# A nanobody against plant 4a-hydroxytetrahydrobiopterin dehydratase

Target, 4a-hydroxytetrahydrobiopterin dehydratase from Magnoliopsida: MTLPSRLCSRILLTPLARRVWTDHGRAMKEARQSLALLMGLGLIVLAKLPGWNLVNEGGVMKLHRAWKVKTFVKGMEFLQLVADVAEAEGHHPDLHLVGWNNIKIDIWTHAVGGLTENDFILAAKINGLNLHHLLRITPANK

Starting nanobody (VHH): QVQLQESGGGLVQAGGSLRLSCAASGNISSNPIMGWYRQAPGKEREFVAAIASAEFIGYADSVKGRFTISRDNAKNTVYLQMNSLKPEDTAVYYCASISSQYWGQGTQVTVSS

A model of the two together, with the target as the first chain:
Amino acid sequence: MTLPSRLCSRILLTPLARRVWTDHGRAMKEARQSLALLMGLGLIVLAKLPGWNLVNEGGVMKLHRAWKVKTFVKGMEFLQLVADVAEAEGHHPDLHLVGWNNIKIDIWTHAVGGLTENDFILAAKINGLNLHHLLRITPANK
Amino acid sequence: QVQLQESGGGLVQAGGSLRLSCAASGNISSNPIMGWYRQAPGKEREFVAAIASAEFIGYADSVKGRFTISRDNAKNTVYLQMNSLKPEDTAVYYCASISSQYWGQGTQVTVSS
Repeated sequence: MTLPSRLCSRILLTPLARRVWTDHGRAMKEARQSLALLMGLGLIVLAKLPGWNLVNEGGVMKLHRAWKVKTFVKGMEFLQLVADVAEAEGHHPDLHLVGWNNIKIDIWTHAVGGLTENDFILAAKINGLNLHHLLRITPANK
Repeated sequence: QVQLQESGGGLVQAGGSLRLSCAASGNISSNPIMGWYRQAPGKEREFVAAIASAEFIGYADSVKGRFTISRDNAKNTVYLQMNSLKPEDTAVYYCASISSQYWGQGTQVTVSS
């Protein structure tokens, strides 16, 4: 009747079983702490940056927004207005004009591989631009 | 490479106030987004407040109106002014660089009734 006791003792004392349990617990703790960090960013964006979203692309957190413009040429005007603001701020976003009338802008900071104060400032200044005359009016954008 | 040092924790009566400080040092190349988090015994670490700038501040609902986050960029220091403290605010408070995903070591805040 001693065999079950010896098996339980060997399982509890094995270095491999303990190592696997510890690694799983550490990984779960790190995931929860990363989610806590993201909550702070999400609350600021939701409250202060209408139209912008947090996205994670290849491990890089970015501010993202999309617009639909009236024409390709109006899209180029849109991007020039944004470029003027970005140049004045000394902080430069990723600018996209795709499918002839879809504008997508991503803002992030290379030096940290993520978001800084300057990204939020630039997003807010873009929101302050008078762009209505360039946009294709849709109910979803309102 | 970034070091975060919290200070200002301690024991305080309910209804009282404390001011936490978080000094950042090391290789700082940009104005990072900073935050305060807390962890009570047996609970998950939870968000308290975050600051990207004076215009871009967020609070957890449980502390809104009682806590104020602020920043002194010249000192690389972030503050958490905690007013009208309650026993449920008892926790270890952690400073974090959200941009760089670094945590401080934490400072204990204990609110007695």

## The site

The site is mostly helical. One stretch of the target presents Arg32, Gln33, Ala36, Leu37, Gly40, Leu41, Leu43 and Ile44. Another presents Glu117, Phe120, Ile121 and Ala124, preceded by Val112 and a loop carrying Leu115 and Thr116. The nanobody meets this surface with all three CDR loops and part of its framework.

Residues are numbered sequentially along each chain, without an antibody numbering scheme. Each variant is compared with its parent, the best design up to that point. All structures and binding effects here are computed, and none has been tested by experiment.

## CDR1 and CDR2

The variant combining S29A in CDR1 with A52G in CDR2 is predicted to bind more weakly, and the parent stays. In the parent, binder Ser29 grazes target Ala111 and Val112, while binder Ala52 rests against target Phe120. The variant cannot be placed reliably on the target. Glycine removes a methyl group and loosens the backbone, which may cost packing, but the two replacements cannot be judged separately.

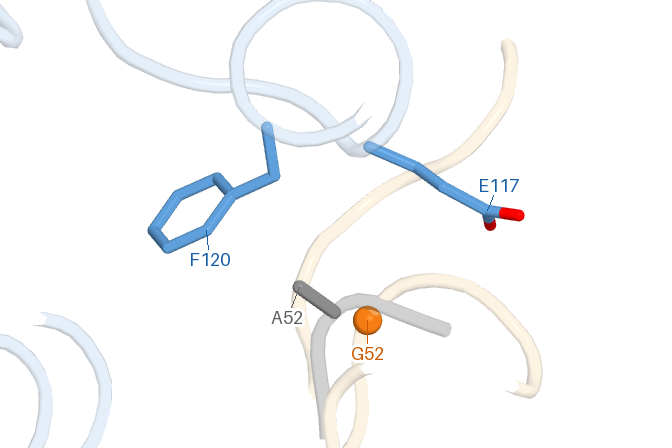
A52G near target Glu117 and Phe120, with the old side chain in gray, the new one in orange and target residues in blue. Dashes in these pictures mark polar contacts in a single prediction; the text counts only contacts that most of the models share.

E55S in CDR2 leaves predicted affinity about the same and is not kept. Both glutamate and serine only brush target Lys48. Opposite charges lie near each other in the parent, but so loose an encounter apparently contributes little.

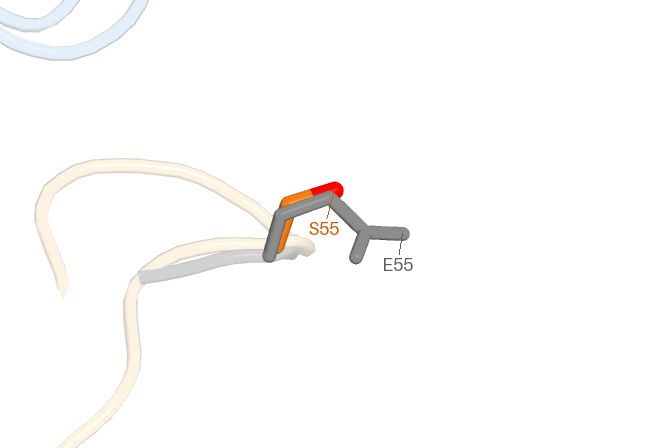
E55S, with no target residue close enough to be drawn.

## CDR3 near target Leu37 and Val112

With I98V in CDR3, the modelled interface is about as good as before, so isoleucine stays. Valine is one carbon shorter yet still lies against target Leu37 and Leu41, suggesting that either branched hydrocarbon suits this patch. Elsewhere, binder Asn31 loses one hydrogen bond to target Glu117, binder Tyr37 loses its bond to the backbone of target Ala36, and binder Ala50 no longer packs against target Gly40, all without an evident net cost.

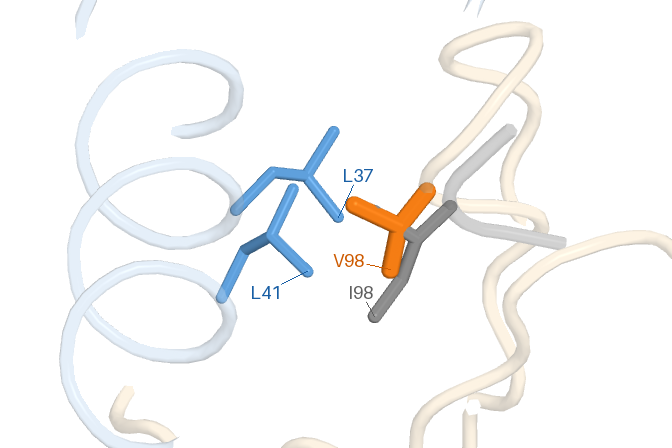
I98V beside target Leu37 and Leu41.

Predicted affinity rises with S100D in CDR3, and this variant becomes the parent. Serine makes no steady contact, and aspartate only skims target Val112, while binder Ala50 loses its packing against target Gly40. These contacts do not explain the gain. An effect on loop shape or overall electrostatics is possible.

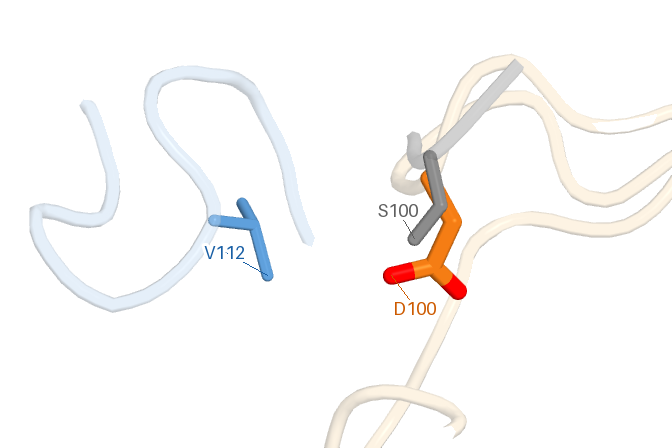
S100D near target Val112.

## The loops around target Glu117 and Phe120

S29H in CDR1 together with F56A in CDR2 gives essentially unchanged predicted affinity, and neither is carried forward. Binder His29 gives up serine's faint contact with target Val112. Binder Phe56 spreads over target Ile44, Lys48, Leu49, Phe120, Ile121 and Ala124, whereas alanine keeps only Lys48. Binder Ala52 gains packing against target Ile44, which may partly compensate. The ring's own contribution is not isolated, but broad contact evidently need not make a residue indispensable.

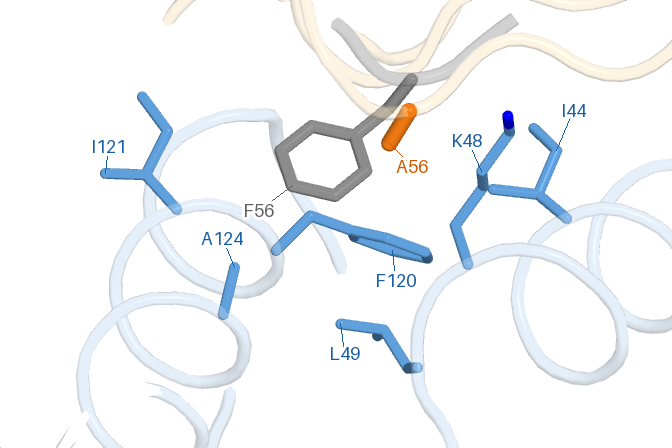
F56A with target Ile44, Lys48, Leu49, Phe120, Ile121 and Ala124.

The modelled interface deteriorates with A52I in CDR2, so alanine is retained. Isoleucine keeps the contact with target Phe120 and also reaches Ile44 and Glu117, but binder Phe56 loses target Ile121. In this parent, the extra bulk may compete with the neighboring ring, offsetting its own added packing.

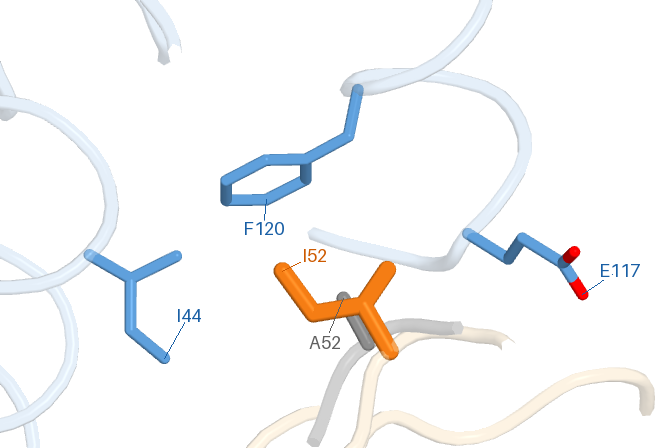
A52I among target Ile44, Glu117 and Phe120.

The P32H variant, altered in CDR1, is predicted to bind more tightly and becomes the parent. Proline has no steady partner on the target, whereas histidine lies against target Val112. The imidazole ring probably covers some exposed nonpolar surface, and removing proline's backbone constraint may also help the loop settle.

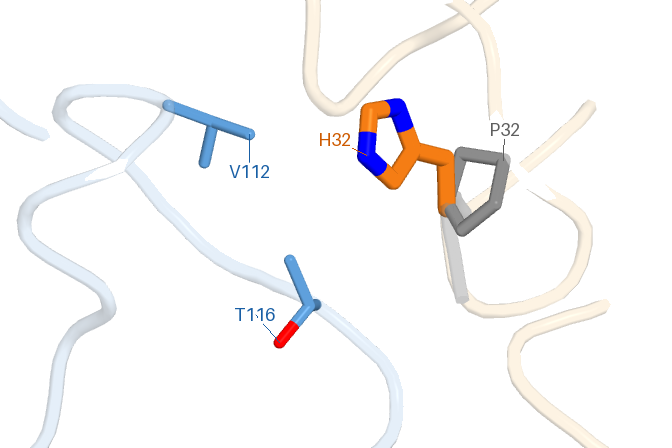
P32H beside target Val112 and Thr116.

For N31L in CDR1, predicted affinity is far lower, and asparagine stays. The backbone-to-backbone hydrogen bond with target Glu117 survives, and leucine adds packing against target Thr116, so the contacts alone do not account for the loss. Asparagine's amide may suit the polar surroundings of Glu117, or support the loop's conformation, in a way leucine cannot.

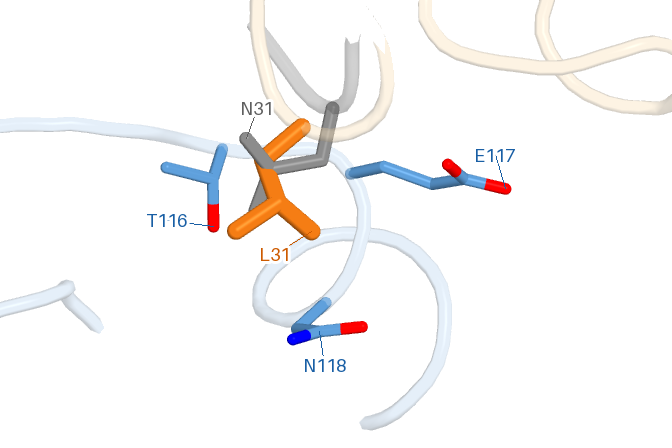
N31L near target Thr116, Glu117 and Asn118.

## CDR3 and neighboring positions

Combining A50F in CDR2 with Q101K in CDR3 is computed to be strongly unfavorable, and both are dropped. Binder Ala50 only grazes target Ile44, while phenylalanine packs against it. Binder Lys101 keeps glutamine's contact with target Leu37 and hydrogen-bonds to the backbone of target Gly59. These added contacts do not explain the result. Crowding by the ring or a poorly accommodated positive charge could be responsible, but neither replacement is tested alone.

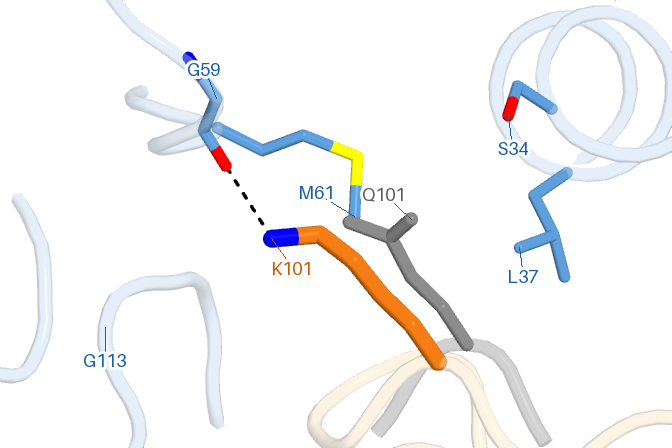
Q101K with target Ser34, Leu37, Gly59, Met61 and Gly113.

Predicted affinity falls sharply with S99Y in CDR3, leaving the parent in place. Serine hydrogen-bonds to the backbone of target Leu115. Tyrosine bonds to the backbone of target Val112 instead, and lies across Val112, Gly113 and Gly114. Binder His32 loses its packing against Val112, although binder Asn31 gains target Thr116 and binder Gln101 bonds to target Ser34. The long ring seems to trade a well-placed bond for less useful ones.

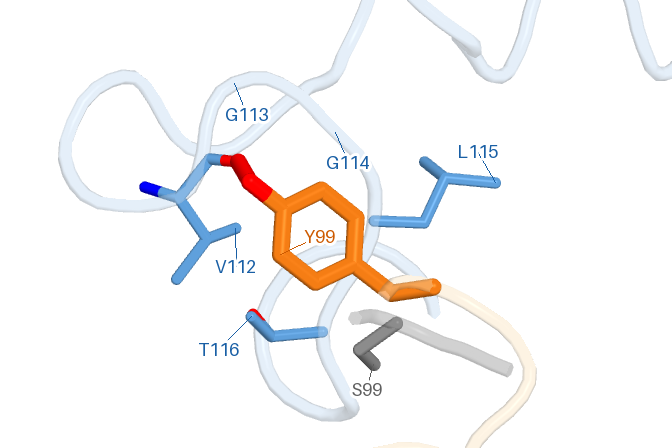
S99Y along the target segment from Val112 to Thr116.

The S99G variant is predicted to bind much more weakly and is set aside. Glycine makes only glancing contact with target Met61, Gly113, Gly114 and Leu115, and the hydrogen bond is gone. New packing of binder Asn31 against target Thr116, and of binder Gln101 against target Met61, does not make up for it. Since both a larger and a smaller residue fare badly, the loss they share, the bond to Leu115, is the likely cause.

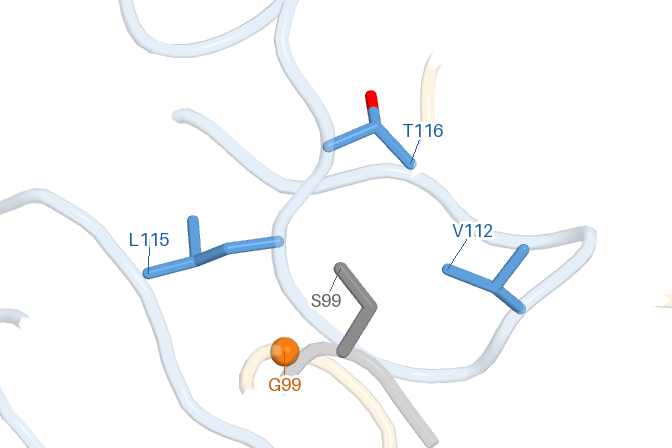
S99G near target Val112, Leu115 and Thr116.

I98V, now made in the parent carrying His32 and Asp100, has no appreciable effect on predicted affinity and is not kept. Here isoleucine packs against target Leu41, and valine against both Leu37 and Leu41, while binder Tyr37 again loses its bond to target Ala36. The position appears to tolerate this small change in size.

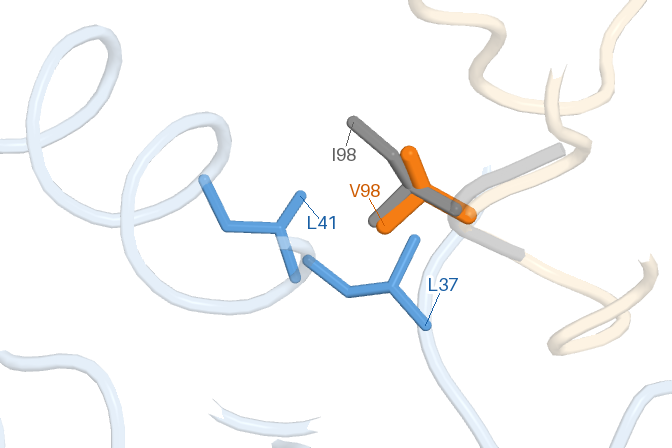
I98V against target Leu37 and Leu41.

With M34I in CDR1 and A96V in CDR3, the modelled interface improves, and both pass into the new parent. Binder position 34 has no steady target contact before or after, and position 96 only brushes target Leu37 either way. Direct contacts therefore offer no explanation. The beta-branched side chains may firm up the strands supporting the loops, but the credit belongs to the pair.

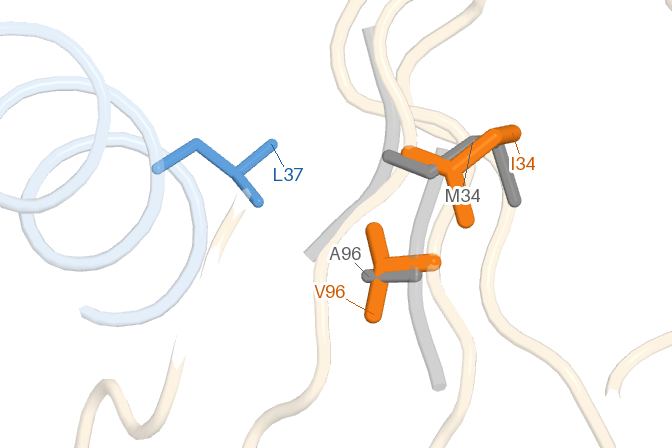
M34I and A96V, with target Leu37.

## Side chains facing target Phe120 and Leu115

A52I in this parent leaves predicted affinity roughly level, and alanine remains. Isoleucine again extends from target Phe120 to Ile44 and Glu117, while binder Phe56 loses target Ile121 and Ala124. The same replacement was computed to be unfavorable earlier, so its cost seems to depend on the rest of the binder. In neither setting does the added bulk help.

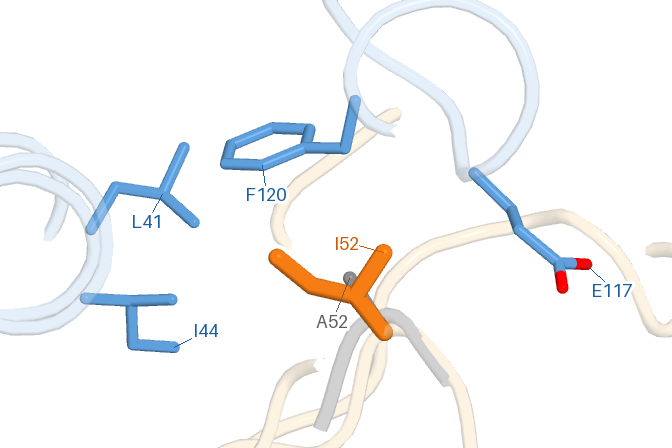
A52I with target Leu41, Ile44, Glu117 and Phe120.

Predicted affinity is far lower for I33N in CDR1, which is not carried forward. Isoleucine nestles among target Leu41, Leu115, Thr116 and Phe120, bridging both stretches of the site. With asparagine, no reliable bound arrangement emerges. Burying an amide in this largely nonpolar pocket would probably strip it of water without supplying adequate hydrogen-bond partners.

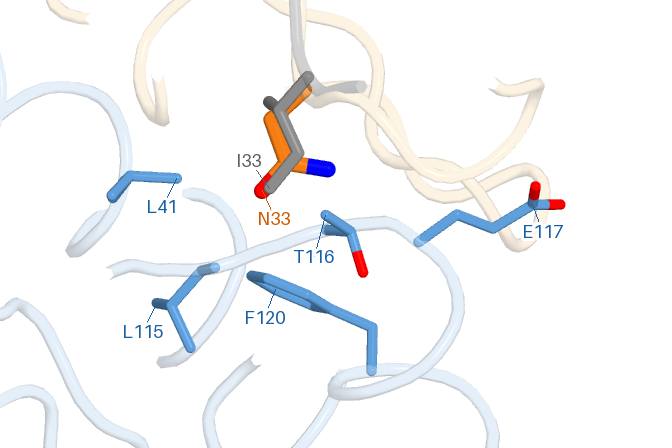
I33N, laid onto the parent's pose, with target Leu41, Leu115, Thr116, Glu117 and Phe120.

The S99T variant, altered in CDR3, is predicted to bind about as tightly as the parent, so serine stays. Threonine preserves the hydrogen bond to the backbone of target Leu115 and adds packing against Val112 and Leu115, while binder Asn31 gains target Thr116. The extra packing brings no clear benefit. Alongside tyrosine and glycine, this suggests that what matters is a hydroxyl held close to the binder's backbone.

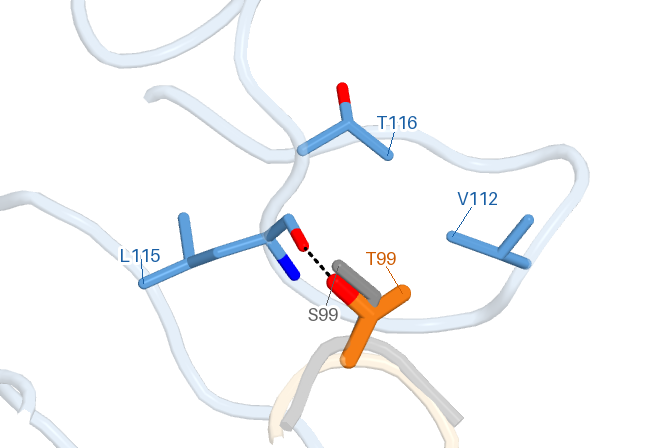
S99T beside target Val112, Leu115 and Thr116.

## The interface as a whole

The best design carries P32H, M34I, A96V and S100D. Its interface is modelled with confidence, and it is predicted to bind much more tightly than the starting nanobody.

Final sequence: QVQLQESGGGLVQAGGSLRLSCAASGNISSNHIIGWYRQAPGKEREFVAAIASAEFIGYADSVKGRFTISRDNAKNTVYLQMNSLKPEDTAVYYCVSISDQYWGQGTQVTVSS

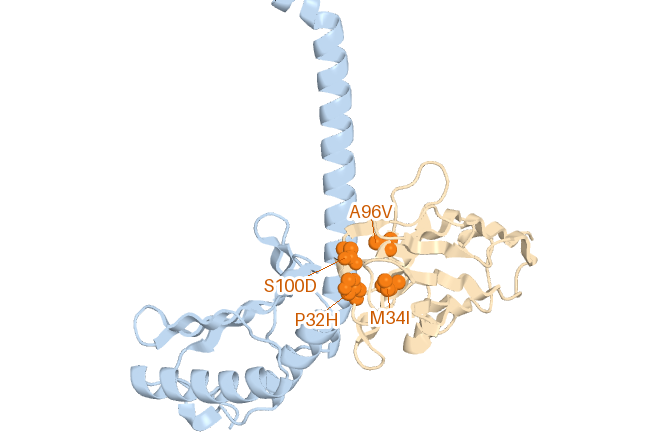
The final complex, with the target in pale blue, the binder in pale orange and side chains that differ from the start as orange spheres.

The predictions favor a hydrophobic side chain at binder position 33, filling the pocket by target Leu41 and Phe120, and serine or threonine at 99, bonding to the backbone of target Leu115. They favor asparagine at 31 beside target Glu117 and histidine at 32 against target Val112. Binder Asp100 and the Ile34 and Val96 pair are also favored, despite little direct contact. Alanine suffices at 52, and isoleucine or valine serves at 98.

The binder's framework completes the modelled interface, though it is never varied. Its Tyr37 and Trp103 cover target Leu37, its Phe47 lies over target Gly40 and Leu43, and its Glu44 forms a salt bridge with target Arg32. Binder Phe56 covers a broad patch, but its necessity is not established.

The predictions argue against asparagine at binder position 33, leucine at 31, and tyrosine or glycine at 99, as well as the pairings of Ala29 with Gly52 and Phe50 with Lys101. On this surface they favor preserving the nonpolar pocket contacts and the well-placed hydrogen bonds over simply adding bulk.